# Side-chain swaps in a nanobody designed against a Streptomyces anti-sigma factor antagonist

The starting design was a nanobody (VHH) modelled against a helical face and an adjoining loop of an anti-sigma factor antagonist from Streptomyces. All structures and outcomes described here were predicted computationally, and real binding may differ.

Target sequence: MKSFTVTVEQQPGLTLITVAGELDLQTLPAVEDATVVVPLGGKVLHVELSGVPFMDSSGLNLLLRLRRRMRQEAGHLVVSGLQEQPAGLLRLTGTYELLTAADSVGVTSPVGRRSPSRV

Starting nanobody: QVQLAETGGGLVQPGGARTLSCAASESISSFQVMGWYRQAPGKPRELVAEIFPLGLAWYGDSLKGRFTISRDNAANTVNLQMNNLAPEDTALYYCNAFKLVSGPLREYWGQGTQVTVSS

The two are predicted to dock like this:
């Protein structure tokens, strides 16, 4: 029997959604429901996928929708724990860097942040 | 020095069609995503369509399947085919792109092209 779980942890400025099981058209509504009840404005939405061994195109479309929603609300999507198959899907579709790289909006200077006096 | 330039705007009658083109100063294959946004007077800028490097496309919910985004590698453009235009489609249409540059994604915008649908 395949199980599917979604847990939500909210803190100021951060919502963590942890997913375990196969993410596909049948299980995707549970994740969508979790994101609807969460106030996401101006904050980080972290989707943790280390429990997800398989994801299909509906799962990918969900991640892209969440990224767009967070950008519209001046927030950020963080995706972590991509296993081999989900990471492969992202690479096959050309979406891996888009979904895993940090956005430049509100990002500090990447090189100049190391203190010049601390080498 | 990425530059994006939109063409194809203008006046169109209700029910009409129009194709917008976005030319880029670099190969369109170098971007992690390219797309079209629009902004009507007094409204926030909204996503119209995005296209990813390997052809996956996304559309804003309000478009009712009337718009198609595509790549033209020979012309080095990303195009937006708009059909069955209505007065509510009147807006300034912007080309947008993200490119991975030395770590963070960097966002680029064109100057916009006006589409006006007569009422």
């Amino acid at each position: 029997m395949k199980s599917f779980t979604v847990t939500v942890e909210q803190q100021p400025g951060l919502t963590l959604i942890t997913v375990a099981g196969e993410l596909d058209l049948q299980t995707l509504p549970a994740v969508e429901d979790a994101t609807v009840v969460v106030p996401l404005g101006g904050k980080v939405l972290h989707v943790e996928l280390s429990g997800v061994p398989f994801m299909d195109s509906s799962g990918l479309n969900l991640l892209l929708r969440l990224r767009r929603r967070m950008r519209q609300e001046a927030g950020h999507l963080v995706v972590s724990g991509l296993q081999e198959q989900p990471a492969g899907l992202l690479r096959l579709t050309g979406t891996y860097e888009l979904l895993t790289a940090a956005d430049s909006v509100g990002v500090t200077s990447p090189v100049g942040r190391r203190s010049p006096s601390r080498v | 020095q990425v530059q994006l330039a939109e063409t194809g705007g203008g006046l169109v009658q209700p029910g009409g069609a129009r194709t917008l083109s976005c030319a880029a100063s670099e190969s369109i294959s170098s971007f992690q995503v390219m797309g079209w946004y629009r902004q009507a007077p007094g409204k926030p800028r909204e996503l119209v369509a995005e296209i990813f490097p390997l052809g996956l496309a996304w559309y804003g919910d309000s478009l009712k399947g009337r718009f198609t985004i595509s790549r033209d590698n020979a012309a080095n453009t990303v195009n937006l085919q708009m059909n069955n235009l209505a007065p509510e489609d009147t807006a300034l249409y912007y080309c947008n792109a993200f490119k991975l540059v030395s770590g963070p994604l960097r966002e680029y915008w064109g100057q916009g092209t006006q589409v006006t649908v007569s009422s």

Residues are numbered sequentially along each chain, not by an antibody scheme. In the binder's CDR2 loop, Phe52 rested on target Leu64, Thr95 and Leu98, Pro53 and Leu54 covered target residues Leu92 to Gly94, and Trp58 lay along target Asn61, Leu64, Arg65 and Arg68. From CDR1, Gln32 and Val33 met target Glu97 and Leu98, respectively.

In CDR3, Leu100 touched target Glu97, while Leu105 lay against the target loop beginning at Ala101. Target Arg71 was surrounded by the binder's Phe98, Glu107 and framework Tyr37, and framework Leu47 leaned on target Arg68. Each round made one swap in the best design so far, termed the reference, and was judged against it.

## Round 1: Glu107→Ile

The Glu107→Ile swap in CDR3 was expected to hurt binding. Glutamate had formed a salt bridge with target Arg71, which an uncharged isoleucine cannot make. Losing that pairing was a plausible cause, although the variant could not be placed reliably on the target.

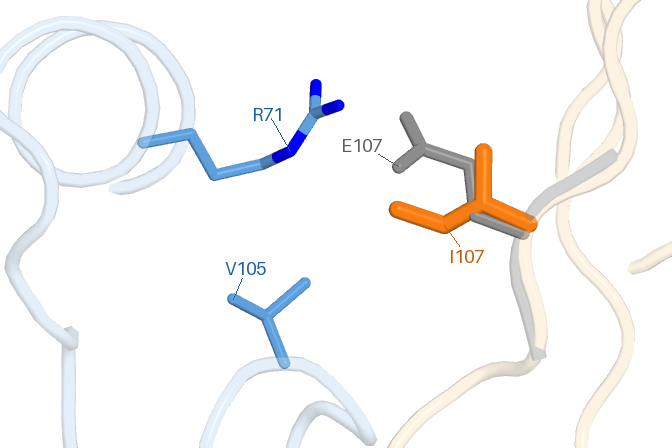
Glu107→Ile overlaid on the earlier pose, with the old side chain in gray, the new one in orange, and target Arg71 and Val105 in blue. These views use one predicted model apiece and draw its polar contacts as dashes; some don't hold up in repeat predictions, and the text doesn't count them.

## Round 2: Leu105→Ile

Predicted binding was weaker with Leu105→Ile, also in CDR3. Leucine had nestled against target Leu98 and Ala101 while its backbone hydrogen-bonded to target Ala102 and Ser104. No dependable pose emerged for isoleucine, which is equally large but branches nearer the backbone, suggesting that shape mattered here.

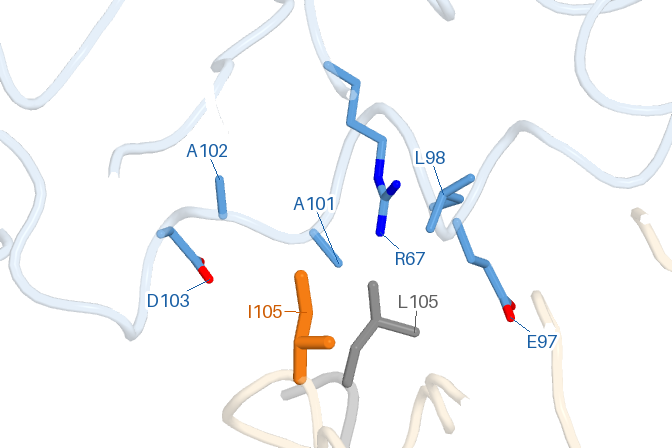
Leu105→Ile among target Arg67, Glu97, Leu98 and Ala101 to Asp103.

## Round 3: Glu107→Asp

Glu107→Asp was computed to be unfavorable. Aspartate keeps the negative charge but is shorter by a methylene group, so it may have lacked the reach for glutamate's salt bridge to target Arg71. The modelled complex was too uncertain to confirm this.

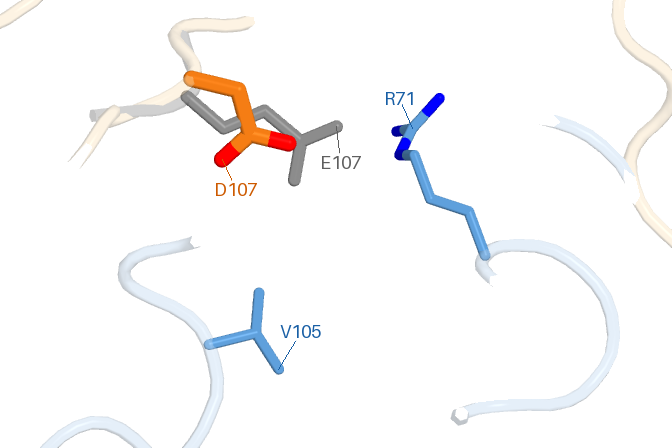
Glu107→Asp overlaid on the earlier pose, near target Arg71 and Val105.

## Round 4: Phe98→Tyr

The CDR3 variant Phe98→Tyr was expected to be a weaker binder. Phenylalanine had lain against target Arg71, whereas the tyrosine variant had no trustworthy placement. An added hydroxyl needs both room and a hydrogen-bond partner, and this site may have lacked one of them.

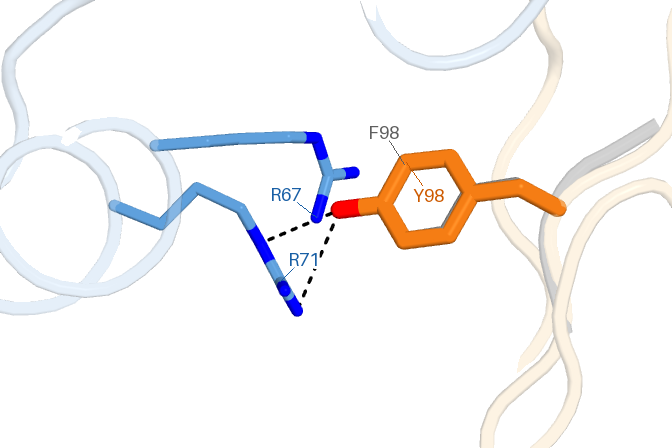
Phe98→Tyr beside target Arg67 and Arg71.

## Round 5: Glu50→Tyr

In CDR2, Glu50→Tyr weakened predicted binding. Glutamate had only grazed target Arg67 and Arg71, and the variant's pose was uncertain, so direct contacts explained little. A negative charge may nevertheless have been useful so close to several arginines.

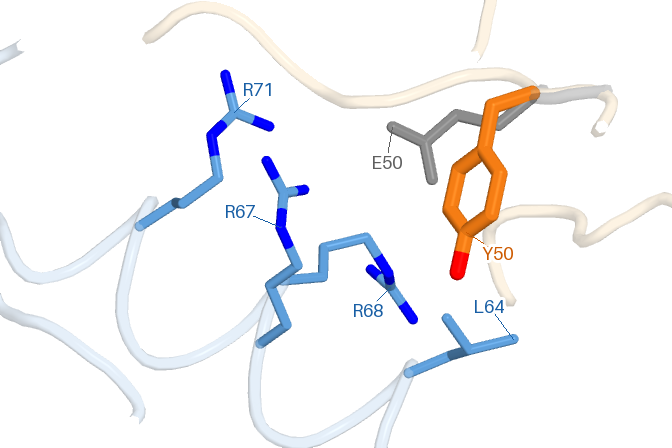
Glu50→Tyr overlaid on the earlier pose, with target Leu64, Arg67, Arg68 and Arg71.

## Round 6: Phe52→Trp

Phe52→Trp, further along CDR2, was computed to be unfavorable. The phenyl ring had fitted against target Leu64, Thr95 and Leu98, a largely nonpolar patch. Tryptophan gave no reliable complex, perhaps because its fused rings were too broad for that space.

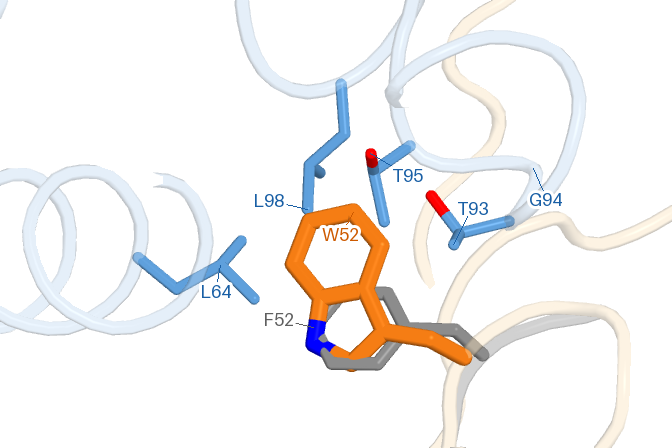
Phe52→Trp overlaid on the earlier pose, with target Leu64, Thr93 to Thr95 and Leu98.

## Round 7: Leu105→Lys

Leu105→Lys was expected to hurt, leaving the starting design as the reference. Lysine put a flexible, charged chain where leucine had met the nonpolar target residues Leu98 and Ala101. Partly burying that charge would probably be costly, though the new contacts could not be established.

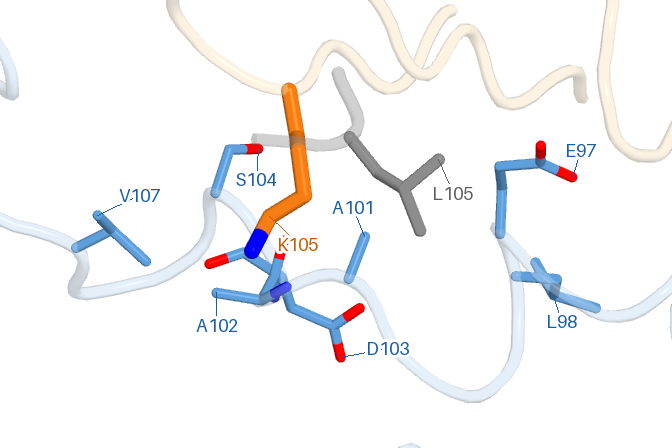
Leu105→Lys overlaid on the earlier pose, near target Glu97, Leu98 and Ala101 to Ser104.

## Round 8: Leu54→Phe

With Leu54→Phe in CDR2, predicted binding was much stronger, and the variant became the reference. Phenylalanine touched the same target residues as leucine had, namely Leu92, Thr93 and Gly94, so new partners did not account for the gain. Its broad, flat ring may have covered this helix end more fully, particularly where glycine leaves the backbone accessible.

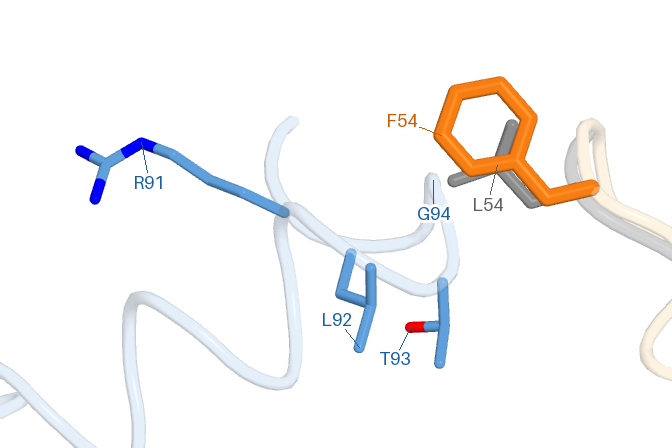
Leu54→Phe with target Arg91 to Gly94, the previous binder overlaid on the new pose.

## Round 9: Pro104→Ile

The CDR3 swap Pro104→Ile was expected to help and was carried forward alongside Phe54. Proline had merely brushed target Asp103, whereas isoleucine settled against target Ser104, and the binder shifted on the target. The benefit could have come from the added packing or from freeing the loop of proline's backbone constraint.

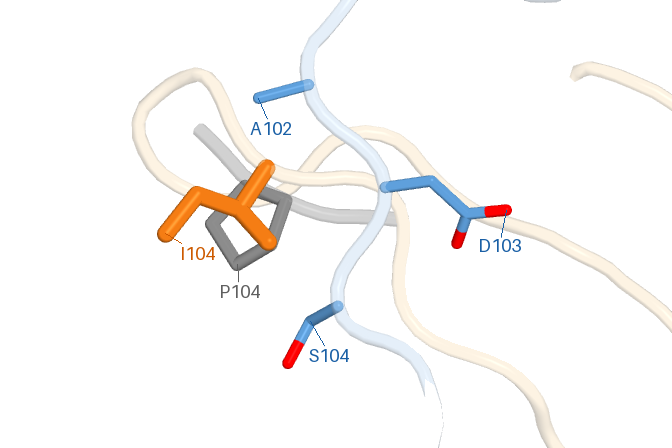
Pro104→Ile beside target Ala102, Asp103 and Ser104.

## Round 10: Phe52→Leu

Phe52→Leu gave weaker predicted binding than the reference. Leucine kept contact with target Thr95 but lost target Leu64 and Leu98, and the pose moved. Hydrophobic character alone seemed insufficient, since the smaller, branched side chain did not span the patch as the ring had.

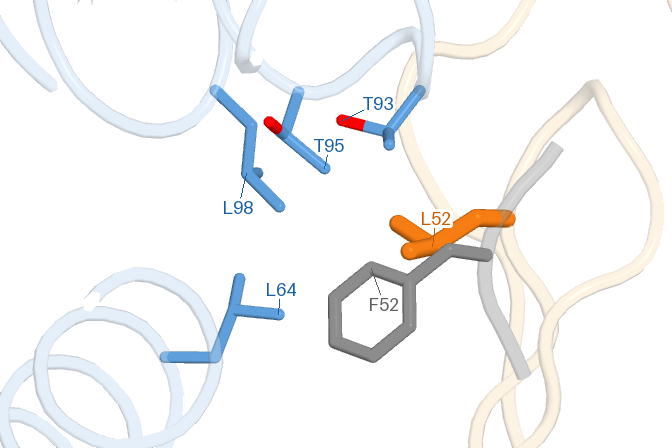
Phe52→Leu among target Leu64, Thr93, Thr95 and Leu98.

## Round 11: Phe52→Tyr

Phe52→Tyr was computed to be favorable and joined Phe54 and Ile104 in the reference. Tyrosine preserved the ring's contacts with target Leu64, Thr95 and Leu98 and added a hydrogen bond to target Arg68. Binder Glu50 also came to rest against that arginine. The hydroxyl thus appeared to engage the polar rim of the patch without sacrificing its nonpolar center.

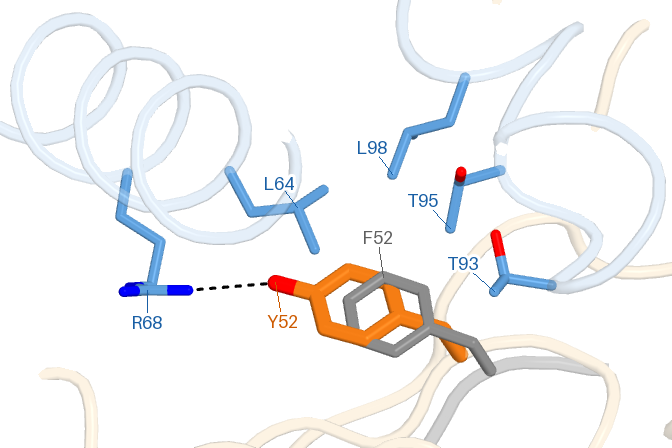
Phe52→Tyr among target Leu64, Arg68, Thr93, Thr95 and Leu98.

## Round 12: Phe98→Ile

Predicted binding was about the same after Phe98→Ile, and the swap was not kept. The ring's packing against target Arg71 gave way to glancing contacts with target Arg67, Arg71 and Leu98. That packing apparently contributed little in this reference.

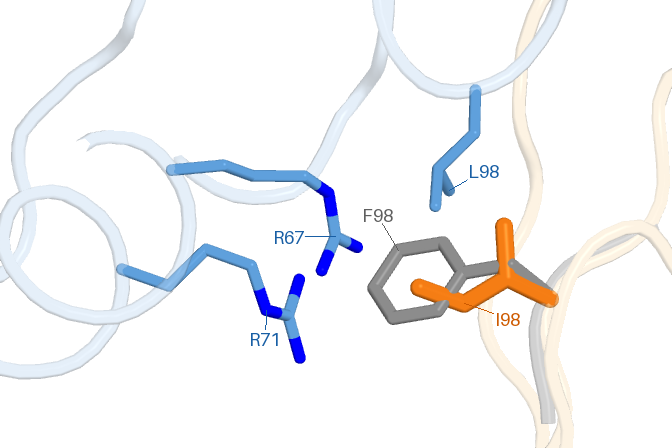
Phe98→Ile with target Arg67, Arg71 and Leu98, the previous binder overlaid on the new pose.

## Round 13: Phe98→Thr

Phe98→Thr was computed to be roughly neutral, so phenylalanine stayed. The small, polar threonine lost contact with target Arg71 and only skimmed target Arg67 and Leu98. The position seemed to tolerate shrinking better than enlargement, although tyrosine had been tested in an earlier reference.

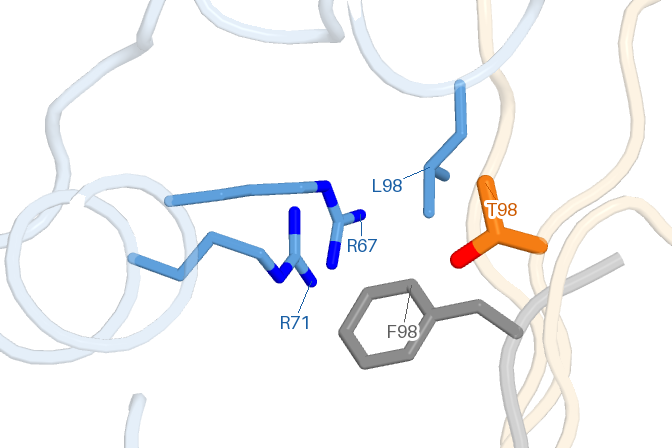
Phe98→Thr beside target Arg67, Arg71 and Leu98.

## Round 14: Leu56→Arg

The CDR2 variant Leu56→Arg was expected to be a far weaker binder. Leucine had made only marginal contact with target Leu60, Asn61 and Leu64, too little to explain so large an effect. The variant could not be positioned with confidence, and one possibility is that its added positive charge was repelled by this arginine-rich helix.

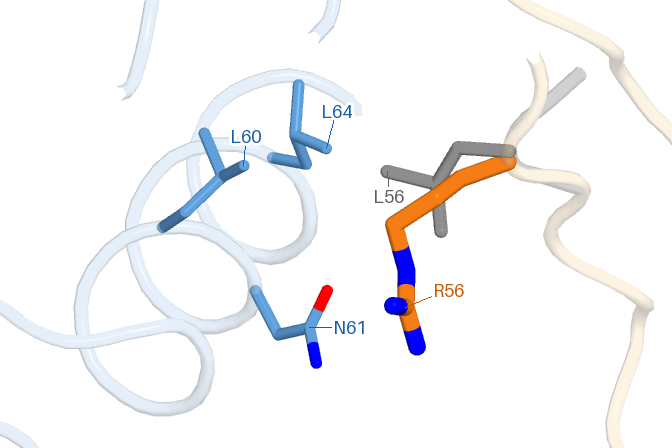
Leu56→Arg overlaid on the earlier pose, near target Leu60, Asn61 and Leu64.

## Round 15: Tyr52→Asn

Tyr52→Asn was computed to be strongly unfavorable. Asparagine hydrogen-bonded to the backbone of target Thr93 and Gly94, but gave up tyrosine's packing and its bond to target Arg68. The pose shifted, binder Gln32 left target Leu98, and binder Glu50 lost its packing and salt bridge with target Arg68. The new polar contacts evidently could not replace the ring and the arrangement around it.

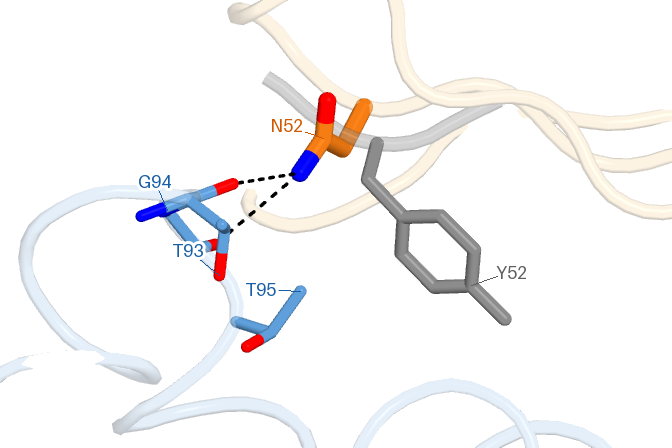
Tyr52→Asn with target Thr93, Gly94 and Thr95, the previous binder overlaid on the new pose.

## Round 16: Leu105→Thr

Predicted binding fell sharply with Leu105→Thr. In this reference, leucine lay against target Leu98, Ala101 and Asp103 and shared a backbone hydrogen bond with target Ala102. Threonine kept that bond and added another to the backbone of target Ser104, but lost the packing, which pointed to the side chain's fit as the more important contribution.

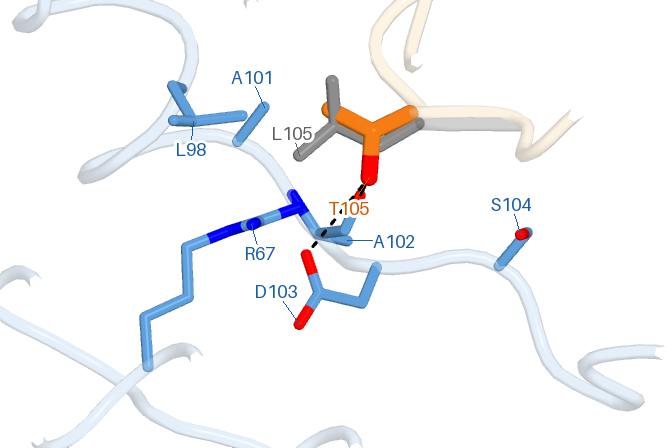
Leu105→Thr near target Leu98 and Ala101 to Ser104, the previous binder overlaid on the new pose.

## Round 17: Leu56→Phe

Leu56→Phe was expected to hurt binding. Phenylalanine pressed against target Leu64, which leucine had scarcely reached, so the contacts did not explain the loss. Closer contact at this position was no guarantee of a better prediction.

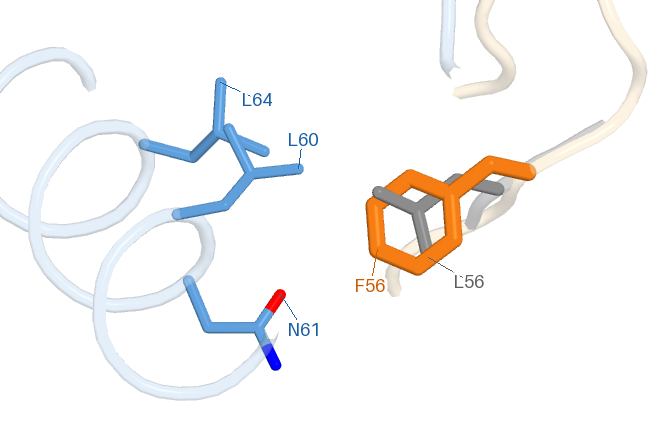
Leu56→Phe beside target Leu60, Asn61 and Leu64.

## Round 18: Leu105→Ala

The Leu105→Ala variant was expected to be a much weaker binder. Alanine made no consistent contact with the target, losing leucine's packing and backbone bond alike. The binder shifted, and although its Phe98 gained contact with target Arg67, its Tyr52 lost the hydrogen bond to target Arg68. Leucine may therefore have helped align parts of the interface beyond its own loop.

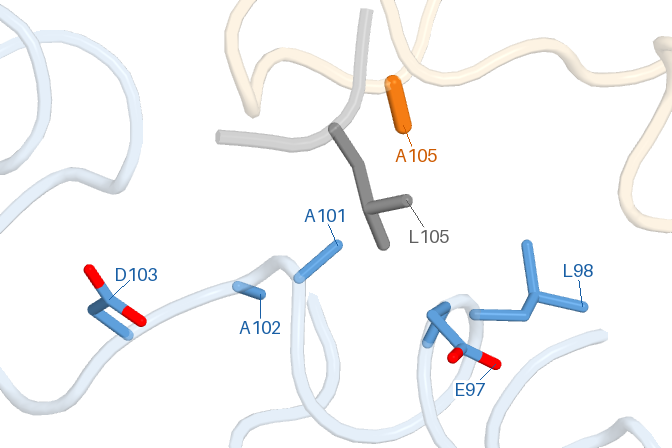
Leu105→Ala among target Glu97, Leu98 and Ala101 to Asp103.

## Round 19: Glu50→Leu

Glu50→Leu was computed to be highly unfavorable and was not adopted. In the reference, glutamate both lay against target Arg68 and formed a salt bridge with it. Leucine offers similar bulk without the charge and yielded no credible pose. Together with the tyrosine result, this suggested that the carboxylate was the important feature.

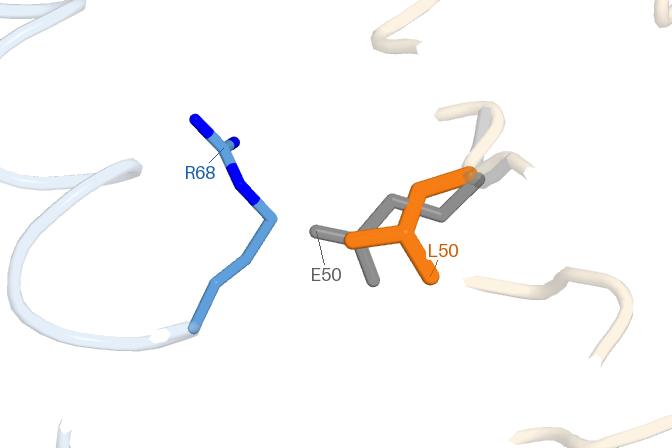
Glu50→Leu overlaid on the earlier pose, beside target Arg68.

## The final design: Phe52→Tyr/Leu54→Phe/Pro104→Ile

The best design overall carried Phe52→Tyr/Leu54→Phe/Pro104→Ile. Its predicted binding was much stronger than that of the starting nanobody, and its interface was modelled with confidence.

Final nanobody: QVQLAETGGGLVQPGGARTLSCAASESISSFQVMGWYRQAPGKPRELVAEIYPFGLAWYGDSLKGRFTISRDNAANTVNLQMNNLAPEDTALYYCNAFKLVSGILREYWGQGTQVTVSS

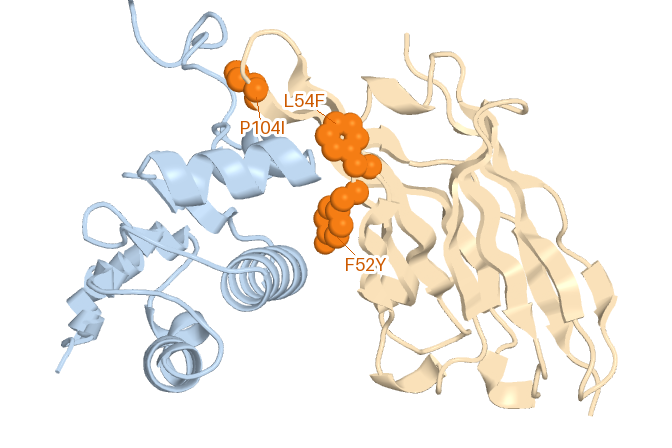
The whole final complex, with the target in pale blue, the binder in pale orange, and side chains that differ from the start as orange spheres.

## What the predictions favored against this target

The predictions favored aromatic CDR2 side chains fitted to the target's helical face. Binder position 54 did much better with phenylalanine than leucine over target Leu92 to Gly94. Position 52 preferred a single ring spanning target Leu64, Thr95 and Leu98, best supplied by tyrosine, which also reached target Arg68. Tryptophan, leucine and especially asparagine were disfavored there.

In CDR3, position 105 called for leucine against target Leu98 and Ala101, and the shorter, differently branched or charged replacements all weakened predicted binding. Isoleucine was preferred to proline at neighboring position 104. Binder position 98 was more permissive, accepting isoleucine or threonine without gain, although tyrosine was unfavorable in the starting design.

The target's arginines were best met by glutamates, with binder Glu50 facing Arg68 and binder Glu107 facing Arg71, where even aspartate was an inadequate substitute. The predictions argued against removing either charge and against putting arginine or phenylalanine in place of binder Leu56. Overall, they favored a binder with well-fitted rings at 52 and 54, leucine at 105, and glutamates at 50 and 107.